The target is a FabZ family 3-hydroxyacyl-ACP dehydratase from Actinomycetes, and the binder is a nanobody.

Target sequence: MSELLEAPLVLREHTGDRVVASFAIGAEEPVFAGHYPDFPILPGVLLFDCVHRVVRETAPGPVELSAVDSCRFTGAVYPGDTVTVTLQWKGEQVSATVHSGQQQAAKMKLSYRGVS

Starting nanobody: EVQLVESGGGLVQAGGSLRLSCAASGRTDSIIQMGWFRQAPGKERTFVARIGLGGGLTYYADSVKGRFTISRDNAKNTVYLQMNSLKPEDTAIYYCAAITYTLTRGKQPYWGQGTQVTVSS

Folding the sequences together gives this model.
Amino acid sequence: MSELLEAPLVLREHTGDRVVASFAIGAEEPVFAGHYPDFPILPGVLLFDCVHRVVRETAPGPVELSAVDSCRFTGAVYPGDTVTVTLQWKGEQVSATVHSGQQQAAKMKLSYRGVS
Amino acid sequence: EVQLVESGGGLVQAGGSLRLSCAASGRTDSIIQMGWFRQAPGKERTFVARIGLGGGLTYYADSVKGRFTISRDNAKNTVYLQMNSLKPEDTAIYYCAAITYTLTRGKQPYWGQGTQVTVSS
């Protein structure tokens, strides 16, 4: 259970090897209140956590992250933004993008393995 | 609505191999995972293997790990169970299962009619 981001996950698409989900980022998230009063942005670790959460909630069973194959943070996310995570699977690797509106905020490739 | 048809069952000697197939038809674009269960005589249906069609992630019961492999066709409407090093205790009716997802109905399970696998010593 992550205490850094409590936004509800809204599943937009889950067909074949593609998943699209969104999160509304509230202005009241604790990460904004204490450390970035004049210039609040969402830390990159939370964008990774959004991707990982979508993976865990849409996989056919428990998963383990086996590698961060690549991860690049390319834009800012602000309080009140809606963040959209798009996953595209190939085998055990997911290619993920994170957008705020039309702006890409992150791009990553993660490898997973199923666990019992 | 999804229909599942298993094939590939039969009689095989211990140590042998069989490959089961499950072909899905109907509204297959909503399938998010497929898998195999089995029911031995006088026993309850138990999990064997599962594959997520979106991600290719696989899961196995402990009793079949290392011997069975679940996989899918490139067309994504057919899944397979490759069963190697078969033992008499693998004897069962093998059922294909699928889970679909839609925004309005959520997850829904579907089952095939089963295919018999008999492993003789």
């Amino acid at each position: 259970m992550s205490e850094l981001l409590e936004a509800p996950l809204v599943l937009r698409e889950h067909t074949g090897d593609r998943v699209v989900a969104s999160f509304a980022i509230g202005a009241e998230e604790p990460v904004f209140a204490g450390h970035y009063p004049d210039f609040p942005i969402l830390p990159g670790v939370l964008l990774f956590d959004c991707v990982h959460r979508v993976v865990r909630e849409t996989a056919p069973g428990p998963v383990e992250l086996s590698a961060v194959d690549s991860c690049r943070f390319t834009g800012a996310v602000y309080p009140g933004d809606t963040v959209t995570v798009t996953l595209q699977w190939k085998g055990e690797q997911v290619s993920a993008t994170v957008h705020s509106g039309q702006q890409q905020a992150a791009k990553m490739k993660l490898s997973y393995r199923g666990v019992s | 609505e999804v229909q599942l048809v298993e094939s590939g069952g039969g009689l095989v000697q211990a140590g042998g191999s069989l490959r089961l197939s499950c072909a899905a038809s109907g509204r297959t674009d909503s399938i998010i995972q497929m898998g195999w269960f089995r029911q031995a005589p006088g026993k309850e249906r138990t999990f064997v293997a599962r594959i997520g069609l979106g991600g290719g992630l696989t899961y196995y019961a402990d009793s079949v790990k290392g011997r069975f492999t679940i996989s899918r066709d490139n067309a994504k409407n057919t899944v397979y169970l490759q069963m190697n090093s078969l033992k008499p205790e693998d004897t069962a009716i093998y059922y294909c299962a699928a889970i679909t997802y839609t925004l309005t109905r959520g997850k829904q399970p579907y089952w095939g009619q089963g295919t018999q696998v008999t492993v003789s010593s």

The site spans the target's strand from Leu11 to His14, the loop after it, the stretch from Ala59 to Val63, the region around Trp89, and the tail from Tyr112 to Ser116. Numbering runs sequentially along each chain, with no antibody scheme. Every structure and outcome here is computed, and nothing rests on measurement.

Would you keep or drop a variant of the starting nanobody carrying L53E, L57I and L103V?

Result: Drop it; predicted binding suffers. The binder's Leu53 and Leu103 only graze the target, but its Leu57 rests against the target's Pro60, Glu92 and Tyr112. The variant has no reliable placement, so we cannot tell whether the new charge or a reshaped side chain is responsible.

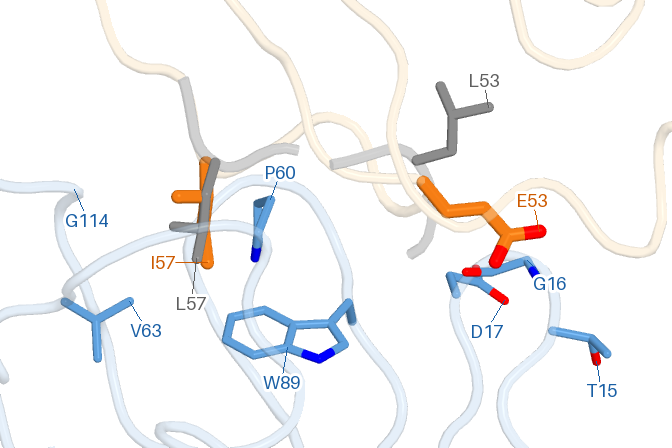
L57I and L53E overlaid on the earlier pose near target Gly16, Pro60 and Trp89, with old side chains gray, new ones orange and target residues blue. Dashes in these pictures mark polar contacts in a single prediction; the discussion ignores those that don't recur across predictions.

Is there any binding penalty from L53D, G54V and L57S?

Result: Yes, a penalty is predicted, and the pose becomes uncertain. Serine gives up most of Leu57's nonpolar surface, while valine may constrain the CDR2 loop where Gly54 makes a backbone hydrogen bond with the target's Gly16. Neither is tested alone here.

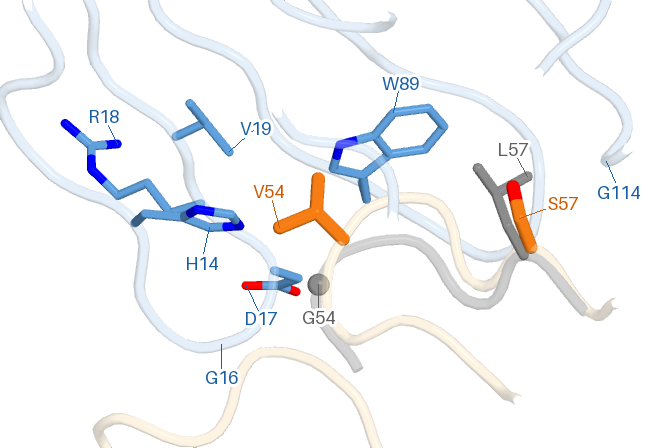
L57S and G54V overlaid on the earlier pose near target Gly16, Asp17 and Trp89.

Would I31S, R50W and G54Y be a step backward for this binder?

Result: Yes, modelled binding worsens, with no dependable pose. The binder's Ile31 merely brushes the target's Gly16, but Arg50 hydrogen-bonds to the backbone of the target's Pro60. Rigid rings at positions 50 and 54 may disturb the backbone bonds that both make.

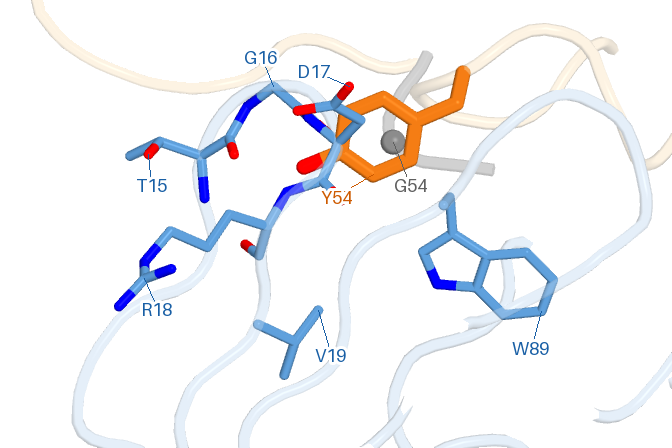
G54Y overlaid on the earlier pose near target Gly16, Asp17 and Trp89.

Is the variant with Q33A, G54N and Y59I a stronger binder?

Result: No, it is predicted to be weaker, and its position is unresolved. The binder's Gln33 touches the target's Pro60. Its Tyr59 covers Pro60 to Pro62, Gly114 and Val115, hydrogen-bonding to the backbone of Gly61 and Pro62. Isoleucine has neither ring nor hydroxyl, a plausible cost, though the other mutations may contribute.

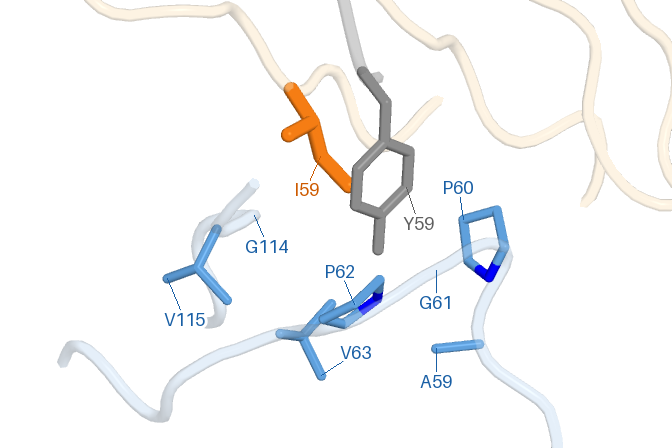
Y59I beside target Pro60, Gly61, Pro62 and Gly114.

What do G52R, Y59W and Y101W do to binding?

Result: They enhance predicted binding, and this variant becomes the running best. Gly52 scarcely reaches the target's Pro60, whereas Arg52 lies against Pro60 and Trp89 and hydrogen-bonds to the backbone of Gly16 and Gly91. Arginine's long stem and polar tip suit that mix of rings and exposed backbone.

The binder's Trp59 covers the same patch as tyrosine, keeping the bond to Pro62 but losing the one to Gly61. Trp101 extends tyrosine's contact with the target's Leu11 and His14 to Arg12 and Glu13. The binder's Ile32 also gains Thr15, and Leu57 gains Trp89. The credit belongs to the mutations as a set.

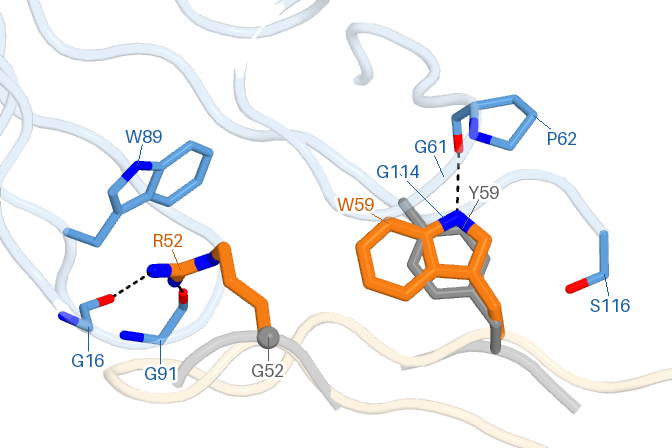
Y59W and G52R among target Gly16, Pro62, Trp89 and Gly91.

Would you keep the L57Y variant or drop it?

Result: Drop it; predicted binding suffers badly, and no convincing pose remains. In the running best, Leu57 nestles among the target's Trp89, Glu92, Tyr112 and Arg113. This lone mutation suggests that the space suits leucine's size and shape better than a long, flat ring.

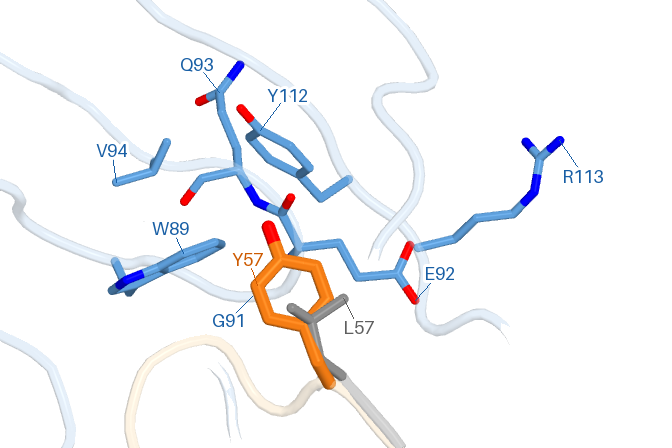
L57Y overlaid on the earlier pose near target Trp89, Glu92 and Tyr112.

Do I32E, G55N and T58A carry a binding penalty?

Result: Yes, a large one is predicted, with the placement in doubt. The binder's Ile32 leans on the target's His14 and Thr15, where a partly buried glutamate could be costly. Gly55 and Thr58 just skim the target's Gly91 and Gly114, respectively, but may help shape CDR2.

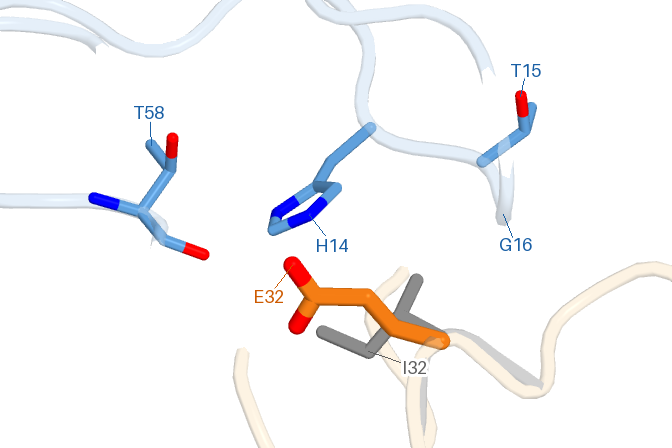
I32E overlaid on the earlier pose near target His14 and Thr15.

Would I31N, R52M and G55Y set this binder back?

Result: Yes, modelled binding worsens sharply, and the pose cannot be trusted. Methionine keeps a long stem but cannot donate Arg52's hydrogen bonds to the target's Gly16 and Gly91. Positions 31 and 55 make only faint contact beforehand, though tyrosine at 55 may need more room than it has.

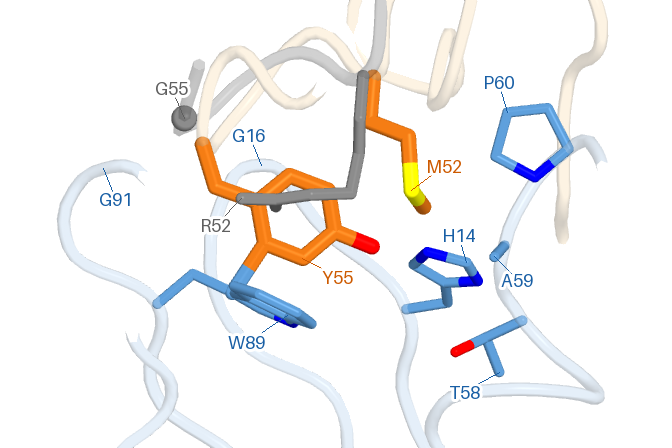
R52M and G55Y near target Gly16, Pro60, Trp89 and Gly91.

Is the variant with Q33Y, R50F and W59D a stronger binder?

Result: No, it is expected to be far weaker, with no settled pose. All the replaced residues contact the target's Pro60, which Arg50 now touches without its earlier hydrogen bond. The new rings may crowd that proline, while aspartate substitutes a small charged group for Trp59's broad surface.

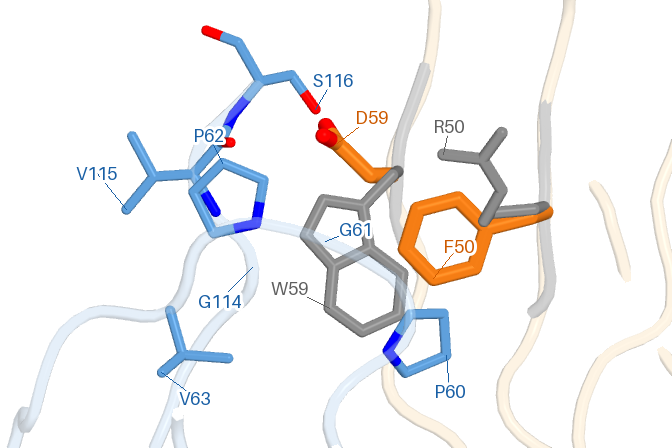
W59D and R50F overlaid on the earlier pose near target Pro60, Gly61 and Pro62.

How does G54T affect binding?

Result: It impairs predicted binding. The binder's Gly54 lightly touches the target's Gly16, Asp17 and Trp89 to Gly91, while threonine rests against Asp17. The contacts do not explain the loss. Since every variant replacing Gly54 so far has fared worse, the loop may need glycine's backbone freedom.

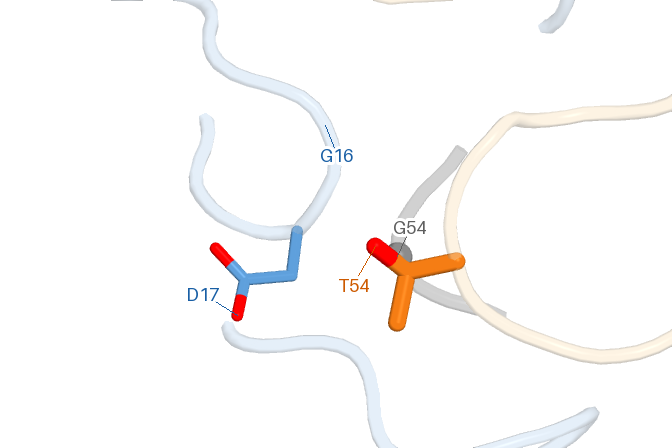
G54T beside target Gly16 and Asp17.

Would you keep or drop the variant with L53S, L57F and W59Y?

Result: Drop it; predicted binding falls steeply, and the pose is unreliable. Leu53 has little contact, and tyrosine at 59 already covers the target's Pro62 patch in the starting design. Suspicion therefore falls on phenylalanine at 57, another ring beside the target's Trp89 and Tyr112, although it is not isolated.

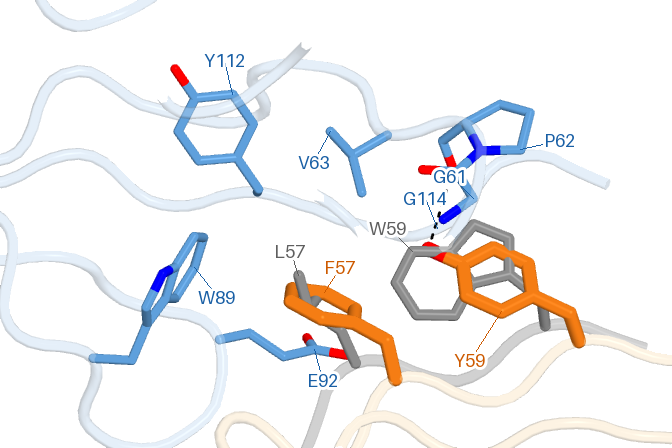
W59Y and L57F near target Pro62, Trp89 and Tyr112.

Any binding penalty from R50K?

Result: None; the prediction is a bonus, giving a new running best. Lys50 keeps arginine's contact with the target's Pro60 and restores the hydrogen bond to its backbone. The charge is unchanged, so lysine's smaller tip probably fits this carbonyl better.

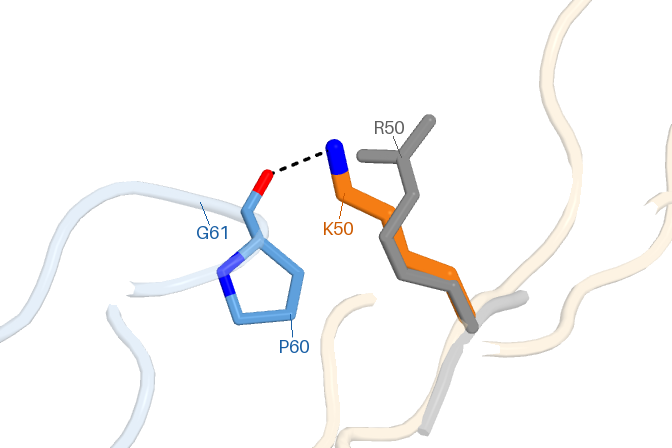
R50K beside target Pro60 and Gly61.

Would R52K, L53F and G54S be a step backward?

Result: Yes, computed binding is much worse, and no firm pose emerges. Lysine lacks the broad tip with which Arg52 bridges the target's Gly16 and Gly91. Serine replaces Gly54, whose backbone bonds to Gly16 in the running best, while Leu53 only grazes that residue. The blame cannot be divided.

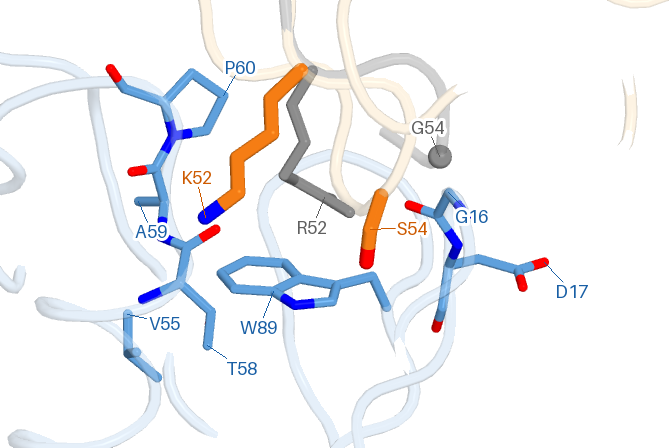
R52K and G54S overlaid on the earlier pose near target Gly16, Asp17 and Trp89.

Is the variant with I31M, L53F and L103S a stronger binder?

Result: Yes, it is predicted to be stronger and becomes the running best. Ile31's faint touch on the target's Gly16 becomes a backbone-to-backbone hydrogen bond with Met31, and Arg52 gains a salt bridge with the target's Asp17. Phe53, like leucine, hardly meets Gly16, and Ser103 gives up leucine's contact with the target's Arg12.

Neither new bond uses a mutated side chain, so the loops may simply settle better. L53F is evidently tolerable here, which points toward R52K or G54S in the previous step.

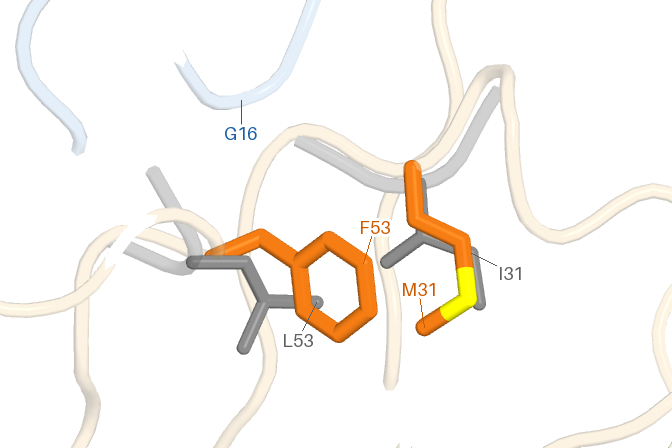
I31M and L53F beside target Gly16.

What does G55K do to binding?

Result: It greatly impairs predicted binding and leaves the pose undetermined. The binder's Gly55 makes only a glancing contact with the target's Gly91, yet asparagine and tyrosine here also belong to much poorer variants. This lone mutation suggests that the position needs glycine's flexibility or has no room for a side chain.

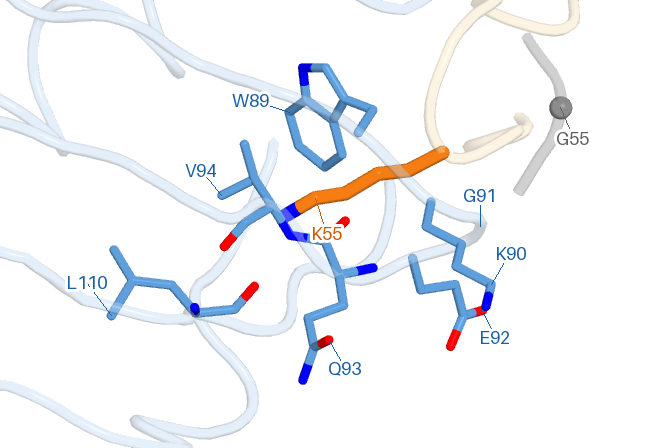
G55K overlaid on the earlier pose near target Trp89, Gly91 and Glu92.

Would you keep the F53W variant or drop it?

Result: Either way; predicted binding hardly shifts, and the running best keeps Phe53. Tryptophan lies against the target's Gly16, which phenylalanine only brushes, but the added contact brings no evident benefit.

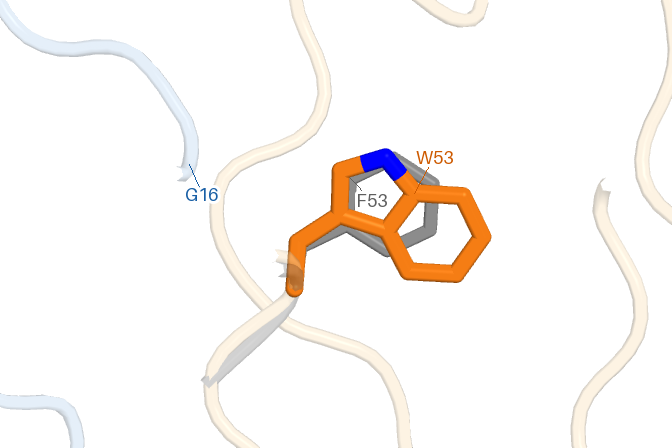
F53W beside target Gly16.

The best design overall carries I31M, R50K, G52R, L53F, Y59W, Y101W and L103S. It is predicted to bind far better than the starting nanobody, and its interface is modelled with confidence.

Final nanobody: EVQLVESGGGLVQAGGSLRLSCAASGRTDSMIQMGWFRQAPGKERTFVAKIRFGGGLTWYADSVKGRFTISRDNAKNTVYLQMNSLKPEDTAIYYCAAITWTSTRGKQPYWGQGTQVTVSS

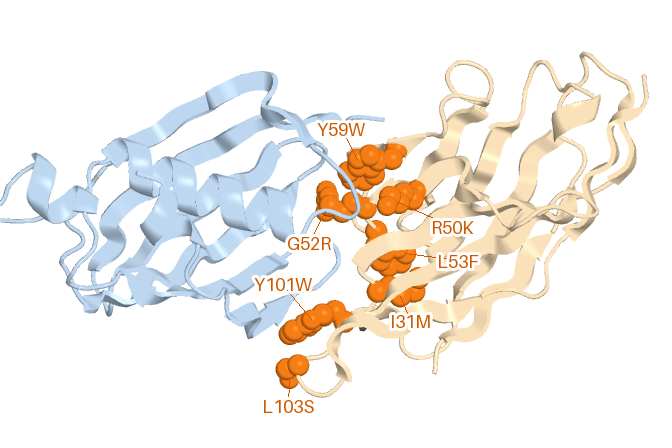
The whole final complex, with the target pale blue, the binder pale orange and side chains that differ from the start as orange spheres.

So what does this target want? The predictions favor a binder that bonds to its exposed backbone. Lys50 reaches the target's Pro60, and Arg52 bridges Gly16 and Gly91 while pairing with Asp17. The binder's own backbone adds bonds from Met31 to Gly16 and from Tyr60 to Ser116.

Around these bonds, the predictions favor broad aromatic side chains at binder positions 59 and 101, covering the target's Pro60 to Pro62 and Leu11 to His14. They retain Ile32 against His14 and Thr15, Gln33 against Pro60, and a compact leucine at 57 beside Trp89 and Tyr112. Of these preferences, only Lys50 and Leu57 are tested singly.

The predictions argue against a ring at 57 and against replacing Gly54 or Gly55. More tentatively, they disfavor losing Arg52, putting rings at 50, or placing acidic residues at 32 or 59.